Reshaping a nanobody against a Nocardia DUF4367 protein

The target was a DUF4367 domain-containing protein from Nocardia, possibly just one domain of it.

Target sequence: MTDIDEAEITTELVLATGEAAAVAYPDWTHAVSTRVQTSRGVSTTIVVAYRGEEGSVVSLFDHRDISHRVRRNSNKLFIAQGEEWAGMKCTVARSGKFRIEYSYDSDEAIRWTNQVFSGLTPEETVEILRPQEM

The binder was a 114-residue nanobody, numbered here sequentially along its chain.

Starting sequence: QVQLQESGGGLVQAGGSLRLSCAASGSDLSDDLMGWYRQAPGKQREFVAISDDEDGYYAGSVKGRFTISRDNAKNTVYLQMNSLEPEDTAVYYCNVMDEEGRYWGQGTQVTVSA

The two are predicted to dock like this:
Amino acid sequence: MTDIDEAEITTELVLATGEAAAVAYPDWTHAVSTRVQTSRGVSTTIVVAYRGEEGSVVSLFDHRDISHRVRRNSNKLFIAQGEEWAGMKCTVARSGKFRIEYSYDSDEAIRWTNQVFSGLTPEETVEILRPQEM
Amino acid sequence: QVQLQESGGGLVQAGGSLRLSCAASGSDLSDDLMGWYRQAPGKQREFVAISDDEDGYYAGSVKGRFTISRDNAKNTVYLQMNSLEPEDTAVYYCNVMDEEGRYWGQGTQVTVSA
């Protein structure tokens, strides 16, 4: 048990996810940020943005402040929850509704991250992460 | 390449205090989570505390007794441990979480005698 405030961390993660989505689509409708444990001691974080049916893996190379906020808050959540899940998926609607889902199955979770680790094309990643109704 | 060096461990009687230090070198880690974990013999490594730029966060078993602090100019994190109990006996490890993974120091032994 830690004193890490999961509600505060979740709020910051949701906000950062939406800000990341706006980089790709100013009129974004949904966004998904993920954190995936890719091997012992190694993790990755990505954001996928959606505008209706269009989707894109967001490039945050020129937006380090946003990528840092996504990474930091997802790392804090991992620590607060005992460092046991293989993957976390944070889905955010433009309305402010959100959902956080976890996987404890490394074979499932690895599909939620970038092509280097998943072996999936960006287009496949977009489809795998596409939010169901919120 | 990030290197972490802990110091400040030792033997102390119950009720005493120790201050651990961890200096990071090789890279600027001011934006990363830095903290402390510990491992007692025969147990799994457990979370003790982490620090971000502004705040510290603690395991419930140490909150109120331990204080984490950070000096970003020196790339150093500290753990002030007060009111030590025999159950705090462990090897304490410095930890940094960056964009790709975690780095660990060698550890420093803390032994609290009754």

The target's site combined a positively charged helical face (H68, R71, R72, N75, K76, I79) with the N-terminal tail, a strand around G41 to S43, and nearby E83. All structures and binding outcomes here were computed, with no measurements behind them. Each variant was built on the best design so far, called the reference. Swaps always name binder residues.

The first variant combined D32R and G101N. D32 in CDR1 formed a salt bridge with the target's R71, while G101 in CDR3 grazed the strand. Carrying both swaps, the nanobody was probably a weaker binder than the reference. It had no reliable placement. Facing R71 with another arginine could explain that, though G101N may have contributed.

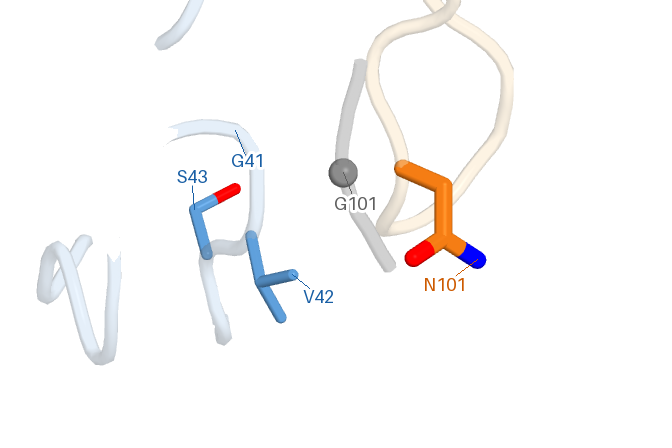
G101N beside the target's G41, V42 and S43, with the old side chain gray, the new one orange and target residues blue. Here and below, any dashes link polar atoms that lie close in one sampled model; the text counts only contacts that most of the models share.

Next came D52R in CDR2, where the aspartate lay against the target's R72 and formed a salt bridge with K76. As I read the prediction, this was a large loss for binding. No dependable pose emerged, plausibly because a long positive side chain had replaced a compact negative one between basic neighbors.

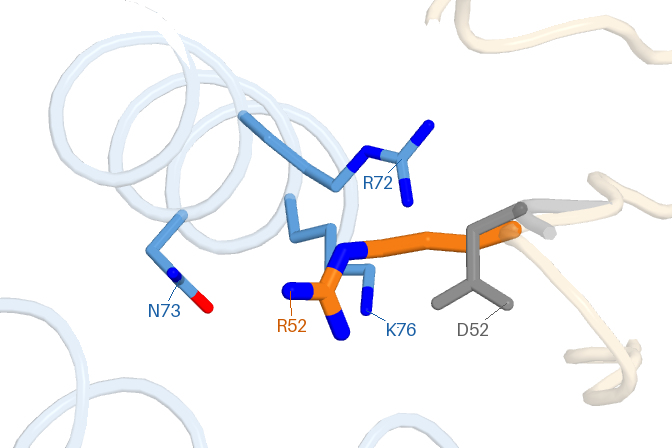
D52R laid onto the earlier design's pose, with the target's R72, N73 and K76.

L33G and Y58L came together. L33 in CDR1 rested against the target's R72, N75 and K76, and Y58 in CDR2 held the target's D3, partly through backbone hydrogen bonds. This binder was likely far looser than the reference. Its position was uncertain. Glycine removed the side chain facing the helix, but either swap could have been responsible.

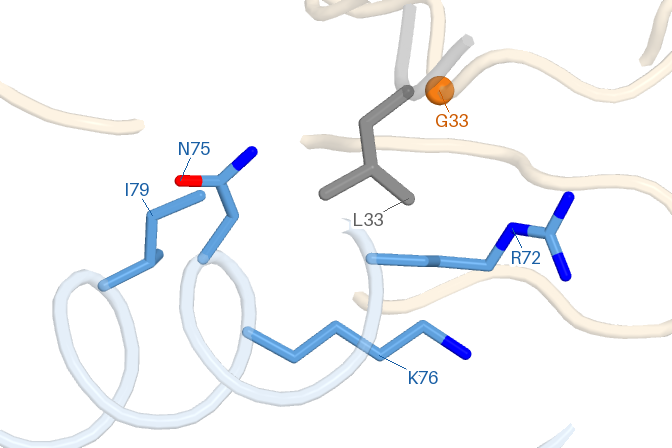
L33G with the target's R72, N75, K76 and I79.

D52Y returned to the aspartate that paired with the target's K76. The swap sharply weakened predicted affinity. Again the complex could not be modelled convincingly. Since neutral tyrosine fared as poorly as arginine, lost negative charge or added bulk seemed a better explanation than repulsion alone.

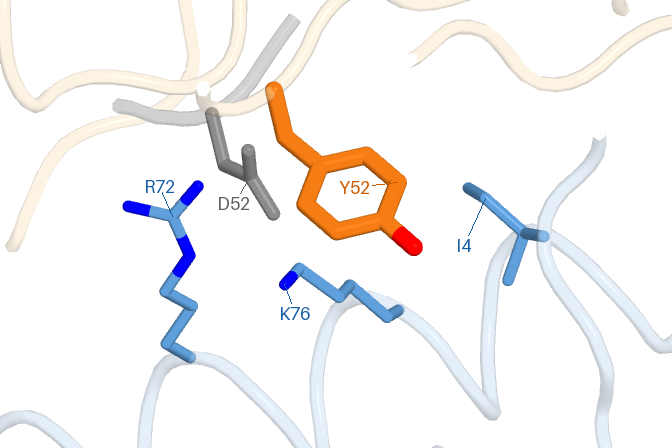
D52Y with the target's I4, R72 and K76.

E100M and R102Q both altered CDR3. E100 skimmed the target's strand, while R102 made a backbone hydrogen bond to G41 and a salt bridge with E83. With these applied, predicted binding was reduced. M100 gained a backbone bond to the target's S43 and Q102 kept the one to G41, but the salt bridge vanished, which may have outweighed the gain.

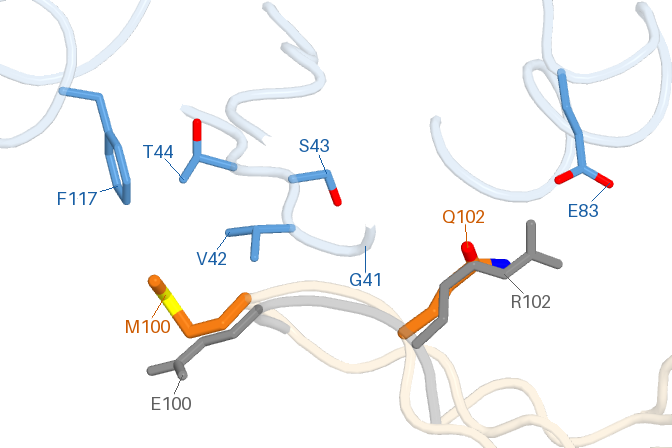
R102Q and E100M with the target's G41 to T44, E83 and F117.

D53T replaced a CDR2 aspartate that formed a salt bridge with the target's R72. The modelled complex stayed about as strong, and the reference stood. Threonine only brushed R72, and packing shifted slightly elsewhere. That salt bridge appeared dispensable.

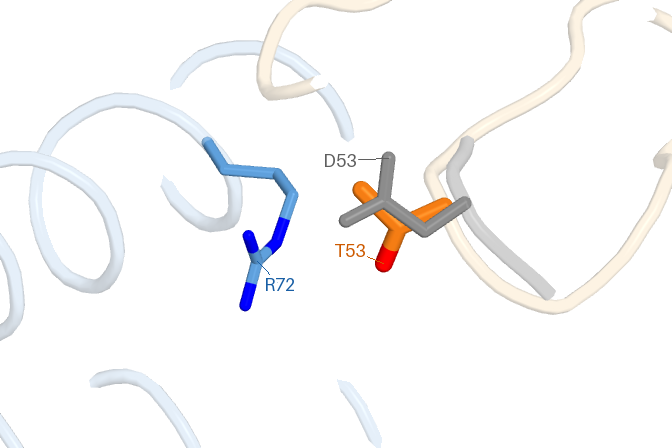
D53T beside the target's R72.

D32I changed the partner of the target's R71, this time alone. Carrying it, the nanobody was probably a weaker binder. It found no convincing pose. Neither isoleucine nor the earlier arginine could pair with R71, suggesting that the negative charge mattered here.

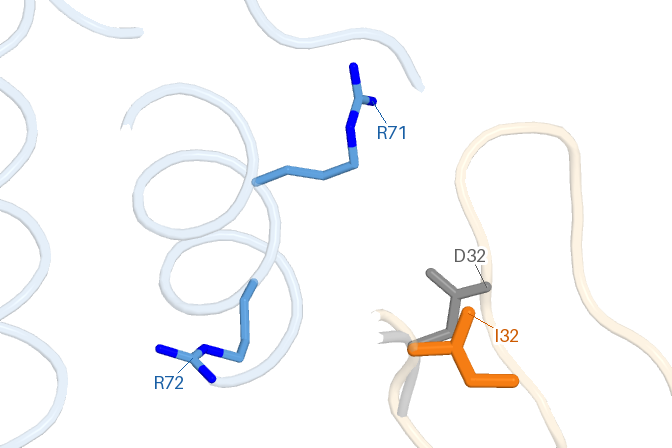
D32I with the target's R71 and R72.

L29I was paired with R102Q. L29 in CDR1 had no lasting target contact, whereas R102 engaged the target's G41 and E83. I read the result as a large predicted loss for binding. The binder's placement was unresolved. Glutamine could not keep the salt bridge, but this fared worse than the earlier R102Q variant, so the accompanying swaps probably mattered too.

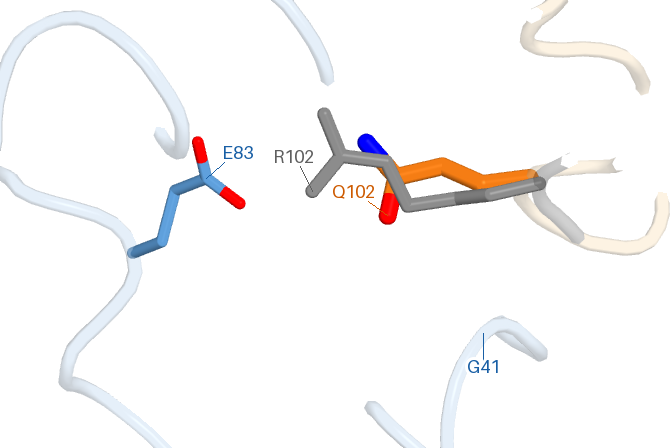
R102Q with the target's G41 and E83.

D98G removed a CDR3 side chain that only grazed the target's R71. The resulting binder was likely tighter, and it became the reference. Glycine made no steady contact, so the contacts did not explain the gain. Extra freedom in the loop's backbone was one possibility.

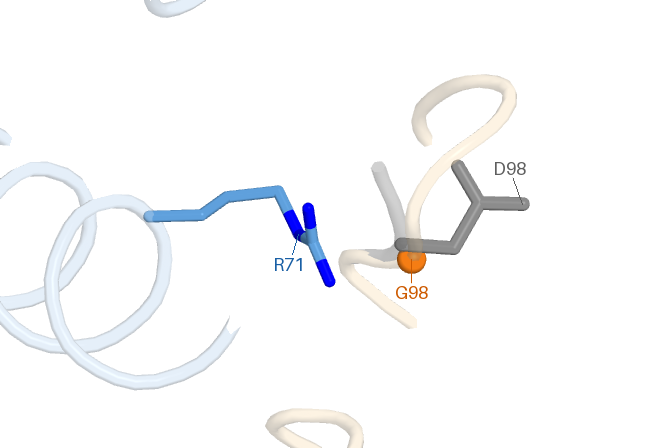
D98G near the target's R71.

D53Y, Y57W and M97L arrived together. D53 paired with the target's R72, Y57 in CDR2 lay against I4 and hydrogen-bonded to K76, and M97 in CDR3 covered N75 and I79. The trio greatly weakened predicted affinity. No trustworthy pose remained. Larger rings and a branched leucine may have fitted poorly against the helix, though their effects could not be separated.

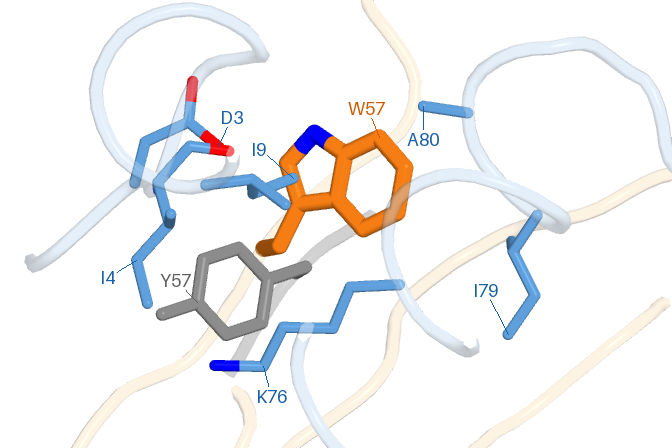
Y57W with the target's D3, I4, I9, K76, I79 and A80.

Another variant combined Y58K, A59P and R102F. Y58 held the target's D3, neighboring A59 skimmed M1 and T2, and R102 paired with E83. With these applied, binding was expected to be much reduced. The model offered no clear arrangement. Proline might have distorted the backbone that bound the tail, while phenylalanine could not form the salt bridge.

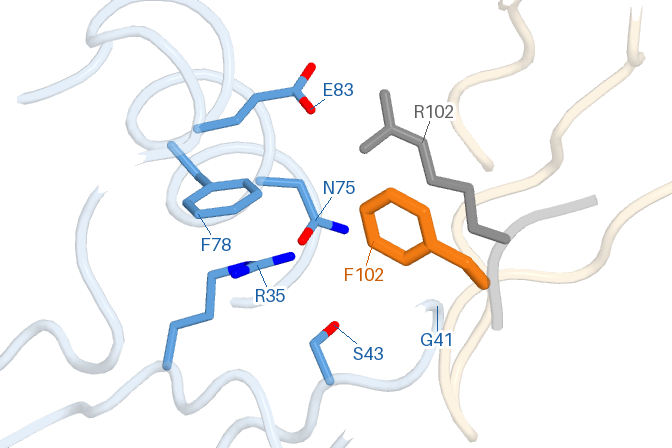
R102F with the target's R35, G41, S43, N75, F78 and E83.

L33Y, D52E and R102E followed. L33 sat against the target's helix, D52 paired with K76, and R102 with E83. Owing to these swaps, the predicted complex weakened greatly. Its geometry was uncertain. Glutamate at 102 would face a like charge, and the longer side chains at 33 and 52 may have crowded the helix.

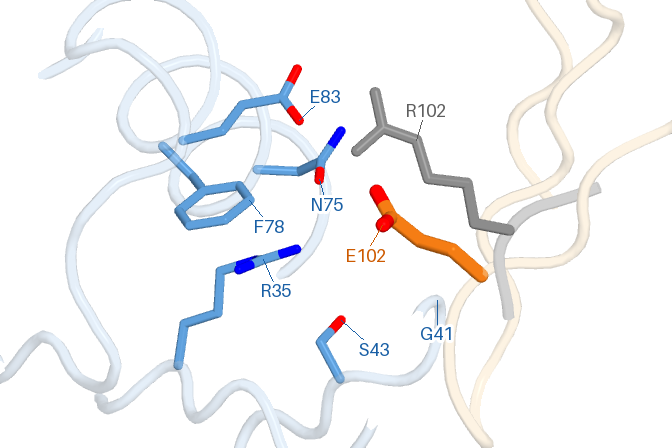
R102E with the target's R35, G41, S43, N75, F78 and E83.

Y57L and R102F changed the tyrosine touching the target's I4 and K76 and the arginine paired with E83. Carrying both, the nanobody was probably a far weaker binder. It could not be placed reliably. Every variant replacing R102 had now fallen behind, which implicated that salt bridge, although the arginine was never swapped alone.

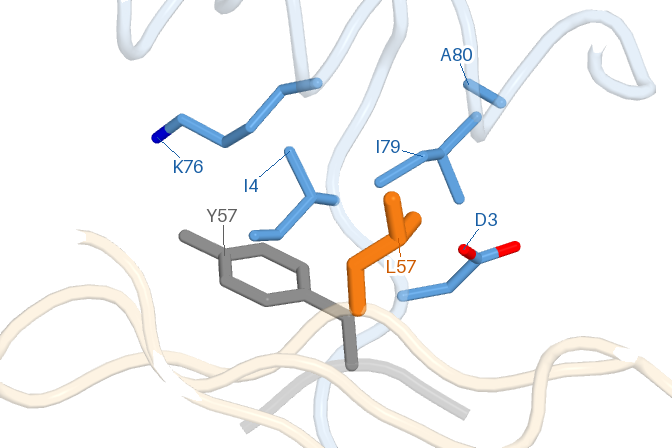
Y57L with the target's D3, I4, K76, I79 and A80.

Y57H came with E100L. Y57 contacted the target's I4 and K76, and E100 brushed V42. The way I see it, the pair was a non-event for predicted binding, and neither was kept. Histidine retained I4 but lost K76, leucine made no lasting contact, and the binder's D52 gained a salt bridge with R72. A smaller ring seemed tolerable at 57, perhaps helped by that compensation.

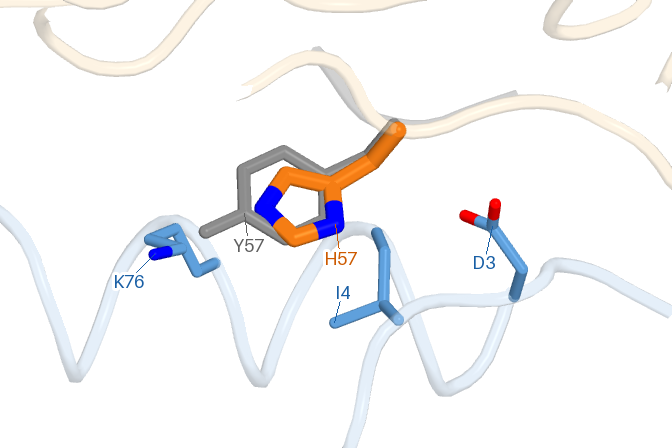
Y57H with the target's D3, I4 and K76.

E100M and G101A altered neighbors that only grazed the target's V42 and G41, respectively. This binder was likely tighter and became the reference. M100 nestled against the target's V42 and F117 and made a backbone hydrogen bond to S43, while A101 touched the strand lightly. Methionine plausibly suited this hydrophobic patch better than glutamate, now with R102 intact, though alanine may have helped too.

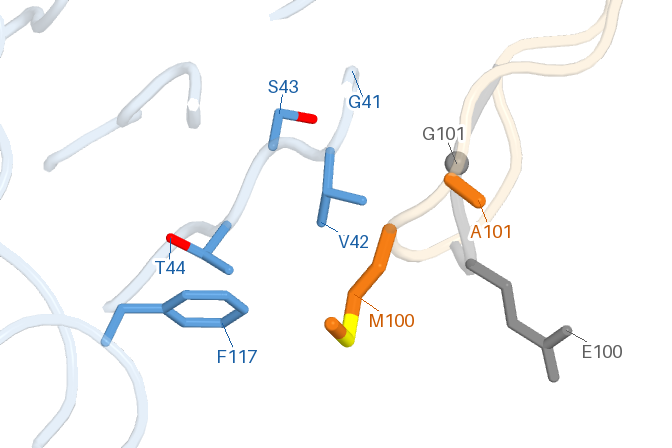
E100M and G101A with the target's G41 to T44 and F117.

L33D, G98T and A101G were then combined. L33 rested against the target's N75 and K76, G98 skimmed R71, and A101 brushed G41 and V42. Together the swaps sharply weakened predicted affinity. D33 only grazed H68 and R72, and T98 grazed S43. The binder's E99 gained a salt bridge with R71, but Y58 and G60 lost their backbone bonds to the tail, suggesting that the whole nanobody had shifted.

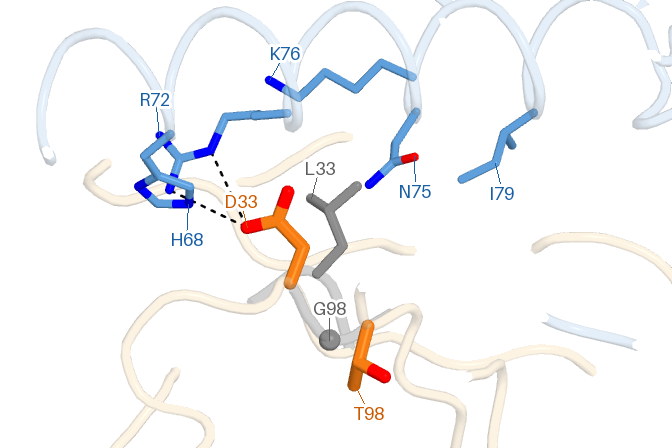
L33D and G98T with the target's H68, R72, N75, K76 and I79.

L33D and G98T were also tried with D55K. L33 again started against the target's N75 and K76 and G98 near R71, while D55 in CDR2 had no steady contact. With these applied, predicted binding was enhanced, and all three were kept. D33 hydrogen-bonded to N75 and formed a salt bridge with K76, T98 made only light contacts, and K55 made no lasting ones. The binder's E54 gained a salt bridge with R72 and A101 a backbone bond to S43, while M100 lost its packing against V42.

The contrast with the previous variant lay in keeping A101, adding K55, or both. Aspartate at 33 seemed to suit the basic helix only when its surroundings positioned it well.

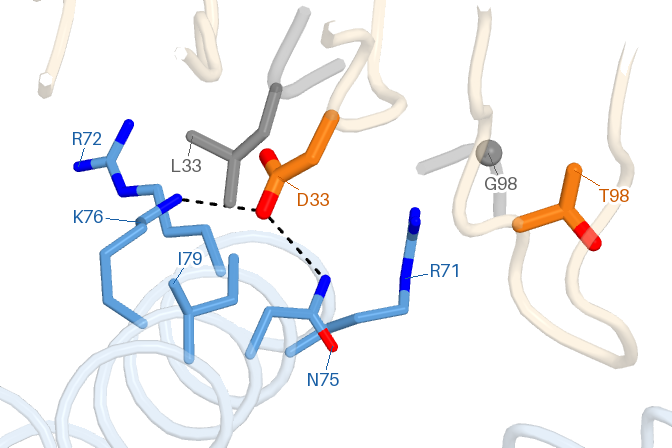
L33D and G98T with the target's R71, R72, N75, K76 and I79.

That variant was the best overall, carrying L33D, D55K, D98T, E100M and G101A relative to the start. It was predicted to bind far better than the starting design, with a confidently modelled interface.

Final sequence: QVQLQESGGGLVQAGGSLRLSCAASGSDLSDDDMGWYRQAPGKQREFVAISDDEKGYYAGSVKGRFTISRDNAKNTVYLQMNSLEPEDTAVYYCNVMTEMARYWGQGTQVTVSA

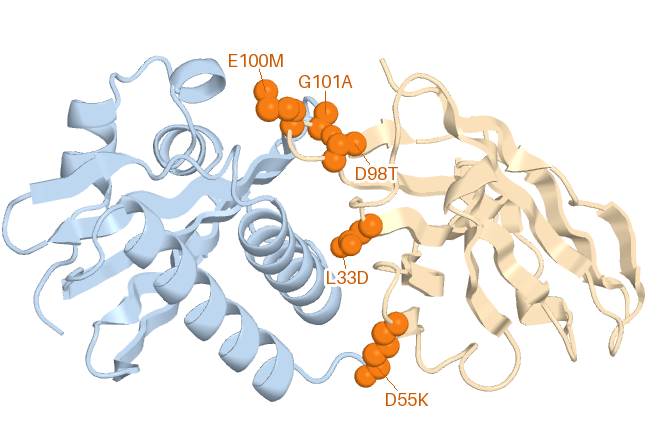
The whole final complex, with the target pale blue, the binder pale orange and side chains that differ from the start as orange spheres.

The predictions favored acidic side chains facing this target's basic helix: binder D32 for R71, D52 for K76 and, in the right context, D33 for N75 and K76. E54 paired with R72, while D53 appeared optional. The target's I79 was covered by the binder's hydrophobic F47, I50 and M97. Along the tail, the favored designs kept a ring at binder position 57 against I4, with backbone bonds from Y58 and G60 and a salt bridge from K63 to D3. At the strand, they combined M100 against F117 with A101 bonded to S43, while R102 and Y37 held the target's E83.

The predictions argued most directly against removing the acid at binder position 32 or putting a bulky, non-acidic residue at 52. With less certainty, because the swaps came in groups, they also disfavored replacing R102, placing glycine or tyrosine at 33, and disturbing the backbone that held the target's tail.